Minibinder design against a head decoration protein

The target is a head decoration protein, a type of protein found on the outside of bacteriophage capsids. The sequence used here may be just one domain of it.

Target sequence: MTKDIPYNKPSFLHWEGHPTNSRAVLTAGEAFETGELLVFTDKGYEPYKGTELTADATKAPQGVVVAIALEDAAKGGKAACIVRVATVMKDKLTGVAADAFDTGKPLAGFDAHFSRQQIALVTSVEAQRAFK

Starting binder, 87 residues: GEKIKLIYVDVPNLPLISKKTFKKIIKKVYEEYKEELKEKYDELVLLFDDPDSEKDEDESELSASIDKDGIAKAYNDGDLIFEFKLN

Computed backbone of the complex, before any changes:
Amino acid sequence: MTKDIPYNKPSFLHWEGHPTNSRAVLTAGEAFETGELLVFTDKGYEPYKGTELTADATKAPQGVVVAIALEDAAKGGKAACIVRVATVMKDKLTGVAADAFDTGKPLAGFDAHFSRQQIALVTSVEAQRAFK
Amino acid sequence: GEKIKLIYVDVPNLPLISKKTFKKIIKKVYEEYKEELKEKYDELVLLFDDPDSEKDEDESELSASIDKDGIAKAYNDGDLIFEFKLN
Repeated sequence: MTKDIPYNKPSFLHWEGHPTNSRAVLTAGEAFETGELLVFTDKGYEPYKGTELTADATKAPQGVVVAIALEDAAKGGKAACIVRVATVMKDKLTGVAADAFDTGKPLAGFDAHFSRQQIALVTSVEAQRAFK
Repeated sequence: GEKIKLIYVDVPNLPLISKKTFKKIIKKVYEEYKEELKEKYDELVLLFDDPDSEKDEDESELSASIDKDGIAKAYNDGDLIFEFKLN
């Protein structure tokens, strides 16, 4: 069965590579919303709460460990997500303060997991100056 | 840029299907959308999903592209696994 979906850039997505690489359909381990940062757990992908991954991204499992939701999903549901090769404006994410990755903040160090998947988390100001 | 038509494709038992079956599915999607591809888009991009999957680890990501020349490319986790001409 096929289902058309719009190929658009949500507000947080500055740039992405080809969708065959940058996007995947992922299973929600807990409900999530468009624009949320997701982490892989034994139940599937769910909003990151600050404890699911080590700060040292070199010790994370291989594959899609983190993602950014392109759609809402209920628990057990499926949604397209950004999984690789993209530039994302962190100040436009859902439920994420612009300084959340700063030292001493809840997401400090979590951005390294995105970098490992070639996802750059930048501010919208930085995005205006960067290409790719 | 490039105009892309993005399509979800539900494939029951996706991890168990053969390469031959996967090519047939891609060809079927192409036949369904080829006029729209010809007229409106530079390529079709297919995101595959097993609607009955309850996987609890990193999911294998299957996708494909189909361009105006009828070249299909299939990907697993972003890596090209095969390509073929649909004609």

The site includes the target's N-terminal segment, Met1 to Tyr7, which pairs backbone to backbone with the binder's first strand. It continues across the target's His18 to Val25 and takes in its Phe40, Lys78 and Arg84. Nothing here has been tested at the bench, and all structures and outcomes are computed. Each variant is built on the best design so far, the incumbent, and compared with it.

1. Asp49→Gln changes a residue in the binder's second strand that packs on target Val25 and Lys78 and forms a salt bridge with that lysine. Per the model, it probably leaves recognition of the target intact, and the incumbent stays. Gln49 keeps the packing without the salt bridge, which suggests that the charge matters little here.

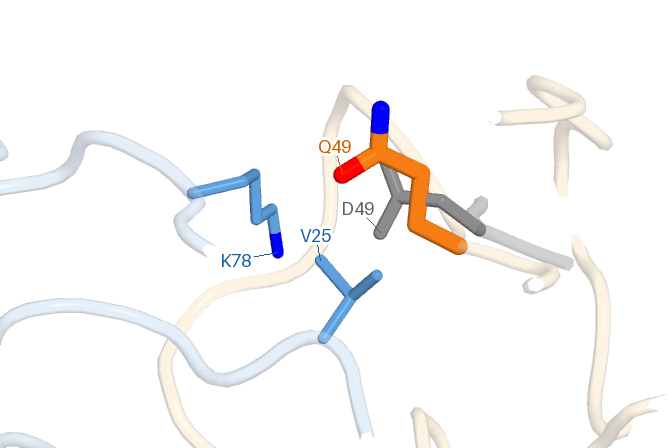
Asp49→Gln beside target Val25 and Lys78, with the old side chain gray, the new one orange and target residues blue. Only one of the repeated predictions is pictured each time, with dashes for its possible hydrogen bonds; some don't hold up in repeat predictions, and the text doesn't count them.

2. Val45→Tyr enlarges a second-strand residue of the binder that rests on target Thr20. With this change, predicted binding weakens, and it is dropped. The variant cannot be placed reliably on the target, so its contacts are unknown. An aromatic ring may be too big for a space that suits valine.

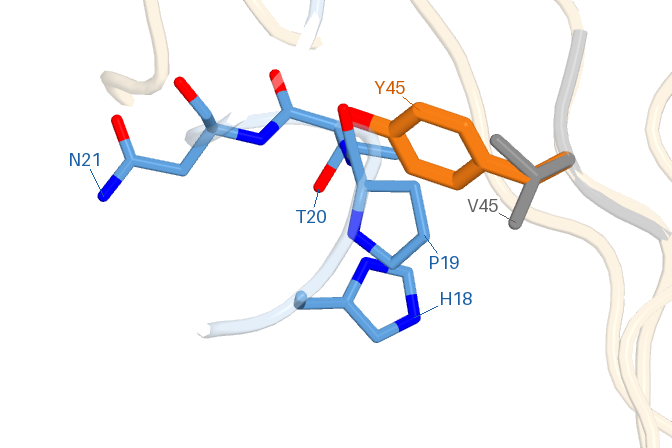
Val45→Tyr, overlaid on the earlier pose, near target His18 to Asn21.

3. Gly78→Ile adds a side chain to a binder loop that only grazes target Thr20, Asn21 and Arg84. Carrying it, the modelled complex appears as stable as the incumbent, which is retained. Ile78 meets target Asn21, binder Leu47 reaches target Arg23, and binder Glu61 shifts from target Ala24 to Val64. Hydrophobic contact with a polar asparagine probably offers little.

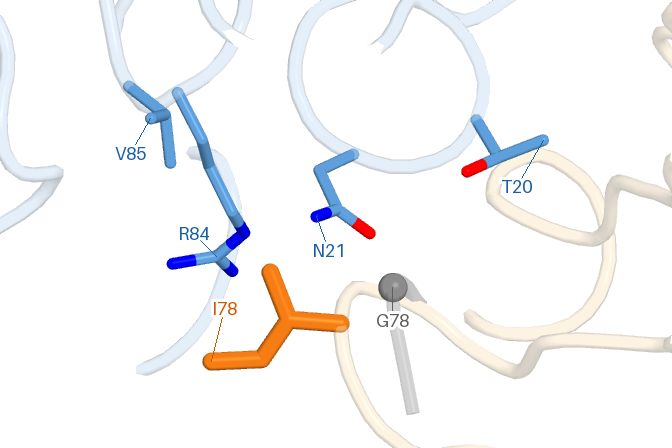
Gly78→Ile with target Thr20, Asn21 and Arg84.

4. Asp58→Glu lengthens an acidic binder loop residue lying against target Phe40. Once it is made, the binder is expected to grip about as tightly as the incumbent, and the change is not kept. Glu58 still lies on Phe40, and binder Leu6 picks up target Pro19. The extra methylene seems to alter little about a carboxylate beside a ring.

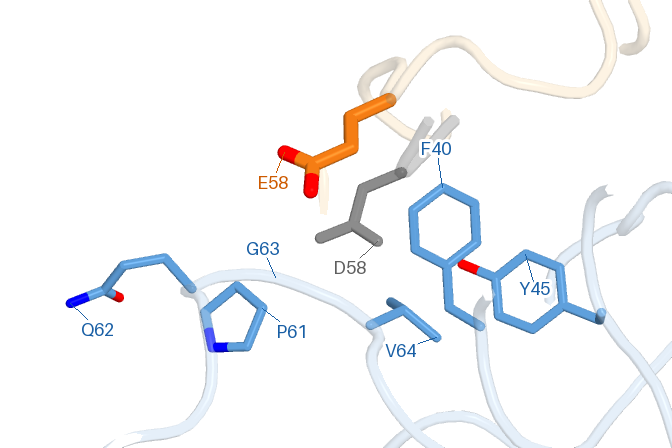
Asp58→Glu among target Phe40, Tyr45 and Pro61 to Val64.

5. Leu6→Val/Glu43→Met/Asp49→Leu alters two binder strands. Leu6 pairs with the backbone of target Ile5 and packs on Ile5, Tyr7 and Arg23; Glu43 hydrogen-bonds to target His18; Asp49 contacts target Val25 and Lys78. Per the model, the combination probably impairs recognition, and the incumbent stands. No dependable pose emerges. Valine's shorter reach or the loss of the bond to His18 could be responsible, but the changes cannot be separated.

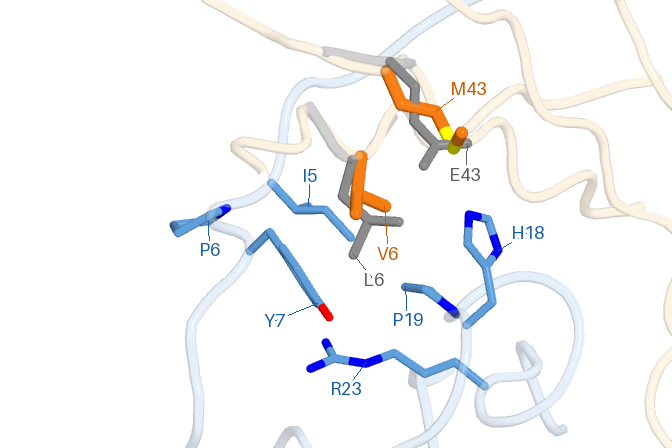
Leu6→Val/Glu43→Met, overlaid on the earlier pose, with target Ile5, Tyr7, His18 and Arg23.

6. Glu61→Ser shortens a binder loop residue that packs on target Ala24 and forms a salt bridge with target Arg84. With this change, predicted binding improves, and the variant becomes the incumbent. Ser61 hardly reaches either residue, while binder Lys55 gains a hydrogen bond to the backbone of target Asp42. The local contacts do not explain the gain; a smaller, neutral residue may let this acidic loop settle differently.

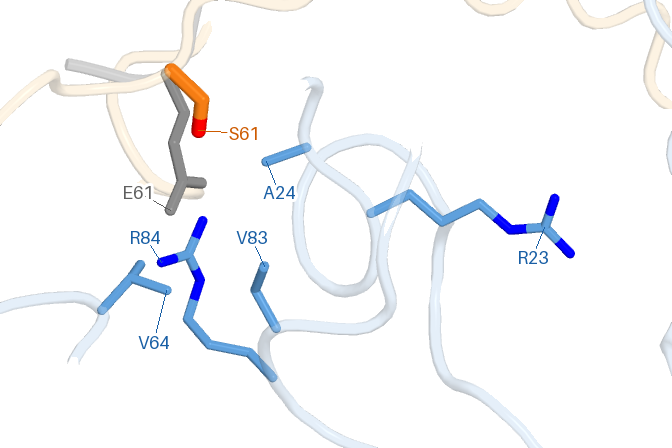
Glu61→Ser near target Ala24, Val64 and Arg84.

7. Lys5→Pro/Leu6→Glu/Tyr8→Asn rewrites the binder's first strand. Lys5 forms a salt bridge with target Asp4, and Leu6 sits among target Ile5, Tyr7 and Arg23. Tyr8 pairs with the backbone of target Lys3, packs on Lys3, Ile5 and Val25, and hydrogen-bonds to Glu71 and the Ala80 backbone. Carrying these changes, the modelled complex appears far less stable than the incumbent, and they are discarded. Its arrangement is uncertain. Proline tends to disrupt strands and glutamate puts charge into a largely hydrophobic contact, though no single change can be blamed.

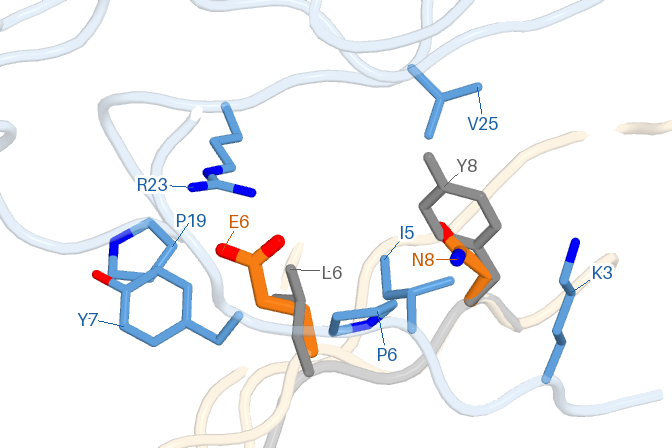
Leu6→Glu/Tyr8→Asn, overlaid on the earlier pose, with target Lys3, Ile5, Tyr7 and Arg23.

8. Glu54→Tyr puts a ring at a binder loop position that just brushes target Thr27. Once it is made, the binder should, by prediction, hold on about as tightly as the incumbent, which stays. Tyr54 also only skims Thr27, so the ring apparently finds little to rest on in this pose.

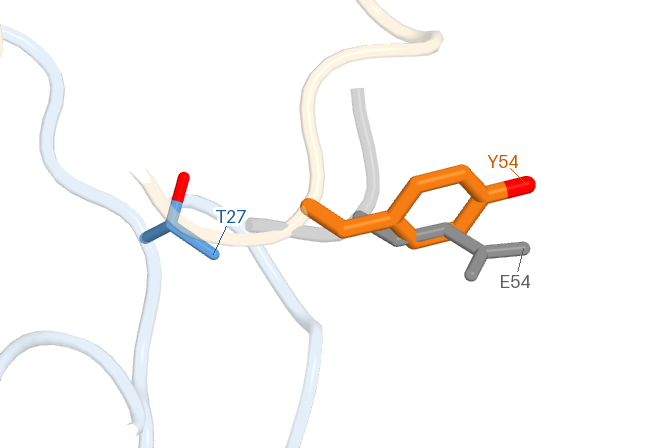
Glu54→Tyr beside target Thr27.

9. Asp49→Asn/Glu59→Ile removes two negative charges from the binder. Asp49 contacts target Val25 and Lys78, while Glu59, in a loop, has no consistent partner. Per the model, the pair probably enhances recognition, and both changes are carried forward. Asn49 keeps the packing without the salt bridge, and Ile59 settles on target Phe40, Gln62 and Gly63. Binder Leu6 also reaches target Pro19, Lys55 meets target Lys43, and Ser61 hydrogen-bonds to target Arg84. Covering Phe40 with a hydrophobic group is a plausible benefit, but neither change is tried alone.

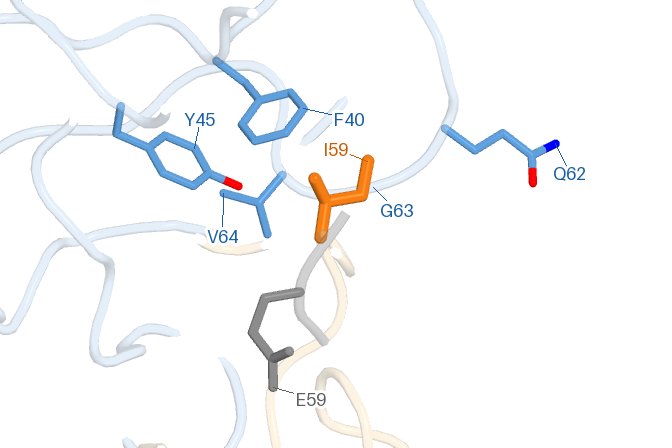
Glu59→Ile with target Phe40, Gln62 and Gly63.

10. Leu6→Ile/Ser65→Lys/Tyr75→Asp spans three binder strands. Leu6 packs on target Ile5, Tyr7, Pro19 and Arg23, Ser65 lies at the fringe of target His18 and Thr20, and Tyr75 rests on Thr20. With these changes, predicted binding weakens greatly, and none is kept. Ile6 preserves leucine's contacts and Lys65 reaches His18, but Asp75 scarcely meets Thr20. Binder Val45 loses target Pro19 and Thr20, and Lys55 loses target Lys43. Uncovering Thr20 may be the main cost, although no change is isolated.

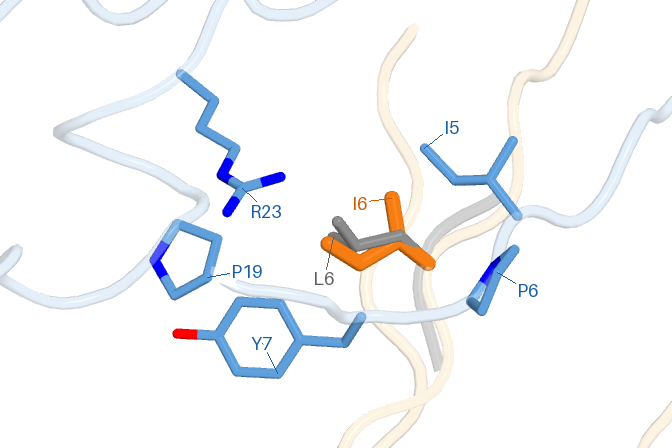
Leu6→Ile among target Ile5, Tyr7, Pro19 and Arg23.

11. Lys5→His/Tyr33→Met/Gly78→His changes two binder residues that face target Asp4. Lys5 forms a salt bridge with it, and Tyr33, in the helix, hydrogen-bonds to it and to target Thr2. Gly78 lies loosely by target Thr20, Asn21 and Arg84. Carrying all three, the modelled complex appears much less stable than the incumbent, which remains. The pose is too uncertain to read. Histidine is mostly neutral and methionine has no hydroxyl, so Asp4 may lose two polar partners at once.

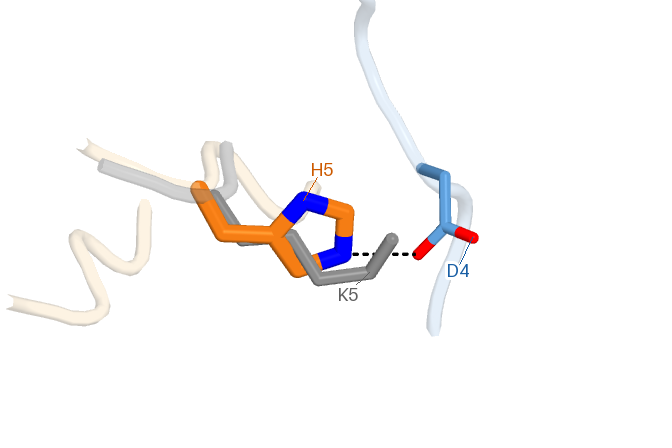
Lys5→His beside target Asp4.

12. Tyr33→His changes only the binder helix residue that bonds to target Thr2 and Asp4. Once it is made, the computed grip is about as tight as the incumbent's, and Tyr33 stays. His33 keeps a hydrogen bond to Asp4, but both it and binder Glu32 lack the bonds to Thr2. Those bonds seem dispensable, and a smaller polar ring appears adequate here.

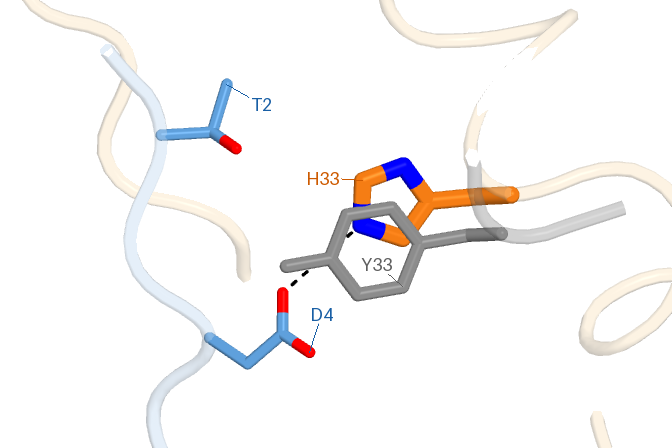
Tyr33→His with target Thr2 and Asp4.

13. Tyr8→Ala removes a first-strand binder ring that contacts target Lys3, Ile5, Val25, Glu71 and Ala80. Per the model, it probably enhances recognition by a large margin, and this variant takes over as incumbent. Ala8 keeps only the backbone pairing with Lys3 and packing on Ile5, while binder Val29, Glu32 and Tyr33 now pack on target Thr2. Despite its contacts, the ring may have kept the target's N-terminal strand from seating closely against the binder.

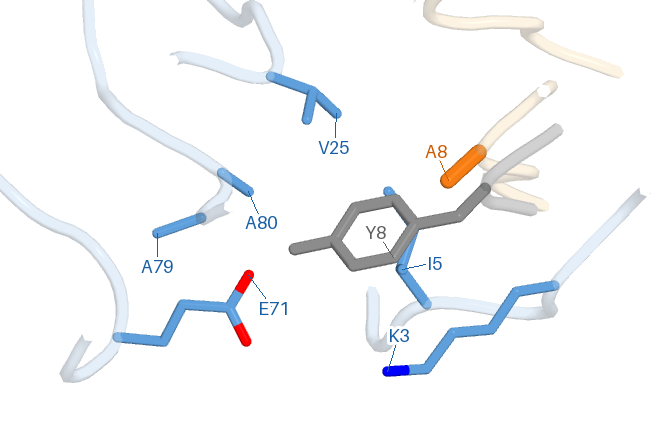
Tyr8→Ala with target Lys3, Ile5, Val25, Glu71 and Ala80.

14. Glu54→Tyr is made on the new incumbent, where binder Glu54 lightly touches target Thr27, Ala28 and Gly76. With this change, predicted binding holds steady, and it is not adopted. Tyr54 now packs on target Thr27 and Lys43, and binder Asn49 on target Lys78. Binder Val29 and Tyr33 lose contacts with target Thr2, and binder Glu43 loses its packing on target His18, so gains and losses may cancel.

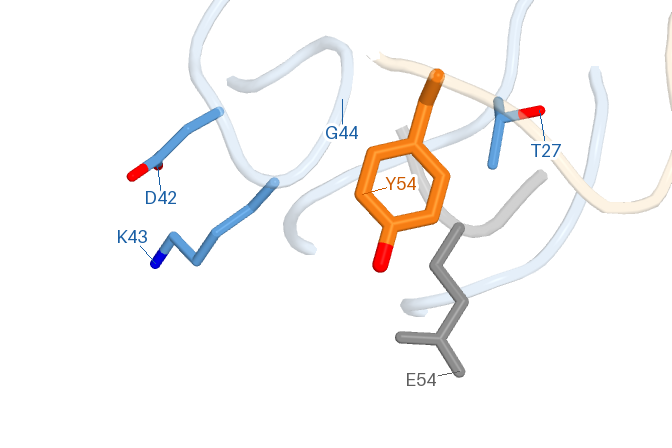
Glu54→Tyr, with the old binder overlaid on the new pose, near target Thr27 and Asp42 to Gly44.

15. Glu54→Tyr/Asp58→Gln/Asp77→Gly removes three acids from binder loops. Glu54 grazes target Thr27, Asp58 grazes target Phe40 and Tyr45, and Asp77 forms a salt bridge with target Arg84. Carrying these changes, the modelled complex appears more stable than the incumbent and replaces it. Tyr54 packs on target Thr27 and Asp42 to Gly44, bonding to the Asp42 backbone. Gln58 lies on Phe40 and bonds to the backbone of target Gln62 and Val64, while Gly77 gives up the salt bridge. Binder Glu57 gains target Leu26 and Thr27, though some contacts with target Thr2 and Lys43 go. Since Tyr54 alone makes no difference, the gain probably needs at least one companion change, perhaps to reseat the loop.

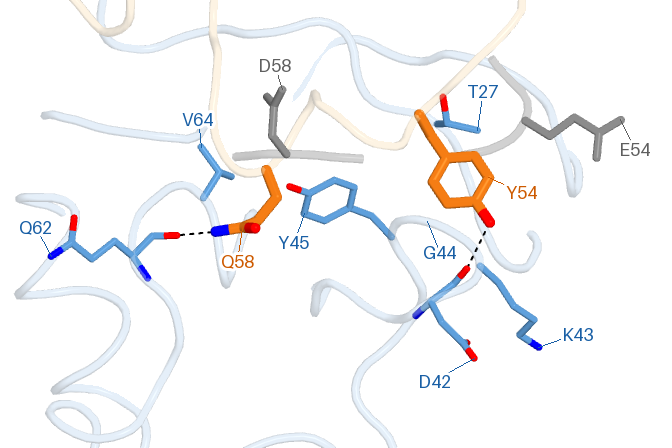
Glu54→Tyr/Asp58→Gln, with the old binder overlaid on the new pose, near target Thr27, Asp42, Gln62 and Val64.

16. Glu57→Lys reverses the charge of a binder loop residue that packs on target Leu26, hydrogen-bonds to target Thr27 and forms a salt bridge with target Lys78. Once it is made, the binder is predicted to grip more loosely than the incumbent, so Glu57 stays. Lys57 moves to target Phe40, and binder Tyr54 loses target Thr27 and Asp42. Lysine cannot accept hydrogen bonds through its side chain and would repel Lys78, which probably dislodges the loop.

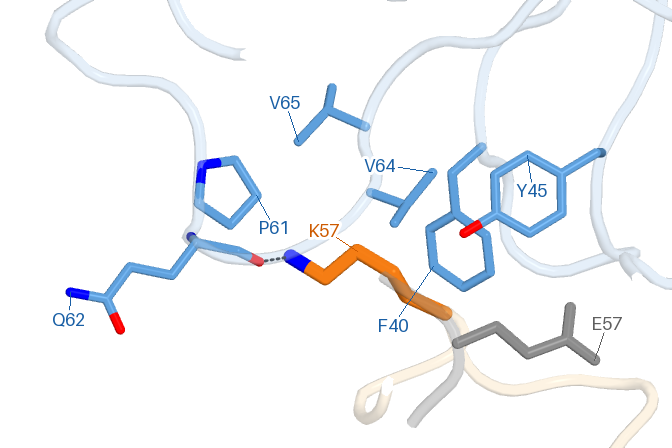
Glu57→Lys, with the old binder overlaid on the new pose, near target Phe40, Tyr45 and Val64.

17. Lys5→Met replaces the binder lysine that packs on target Asp4 and forms a salt bridge with it. Per the model, it probably impairs recognition severely, and the incumbent is kept. The variant has no trustworthy pose. Methionine is similar in length but uncharged, which points to the charge as the key feature and fits the poor showing of the Pro5 and His5 combinations.

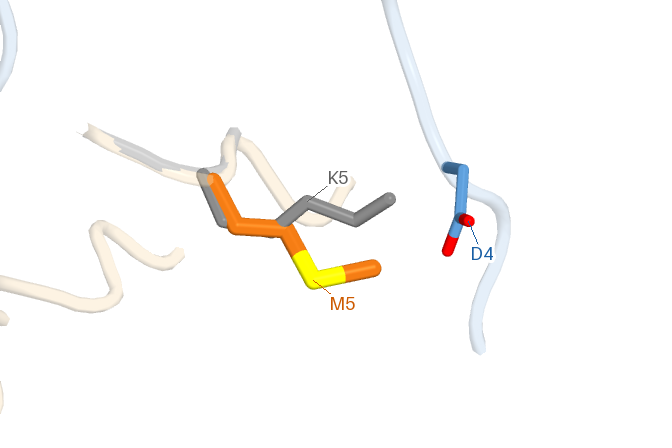
Lys5→Met, overlaid on the earlier pose, beside target Asp4.

The best design overall is variant 15, carrying Tyr8→Ala/Asp49→Asn/Glu54→Tyr/Asp58→Gln/Glu59→Ile/Glu61→Ser/Asp77→Gly. It is predicted to bind far better than the starting binder, and its interface is modelled with confidence.

Final sequence: GEKIKLIAVDVPNLPLISKKTFKKIIKKVYEEYKEELKEKYDELVLLFNDPDSYKDEQISSLSASIDKDGIAKAYNGGDLIFEFKLN

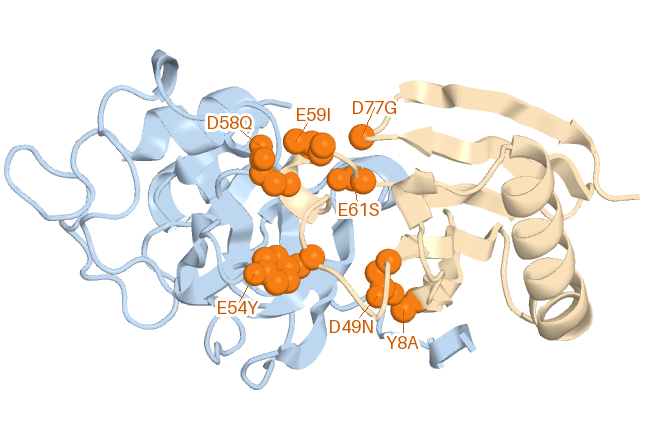
The final complex, with the target pale blue, the binder pale orange and side chains that differ from the start as orange spheres.

The predictions favor a binder strand that pairs with target Met1, Lys3 and Ile5. That strand does best with a positive residue at position 5 facing target Asp4, a hydrophobic one such as leucine at 6, and small alanine at 8. Tyrosine or histidine at binder position 33 gives Asp4 another partner. Around target Pro19 and Thr20, the favored arrangement keeps the binder's compact Val45 and its Tyr75.

In the binder's long loop, the predictions favor an acid at 57 for target Thr27 and Lys78, and a small polar residue at 61. Tyr54 and Gln58 are supported only in combination with Gly77. Ile59 arrives in an improved variant but has no steady contact in the final complex. Salt bridges differ in value: those from binder positions 49, 61 and 77 appear expendable, while variants that lose those from 5 or 57 fare worse. The changes to avoid are an uncharged residue at 5, tyrosine at 8 or 45, a positive charge at 57 and, less certainly, any that uncover target Thr20.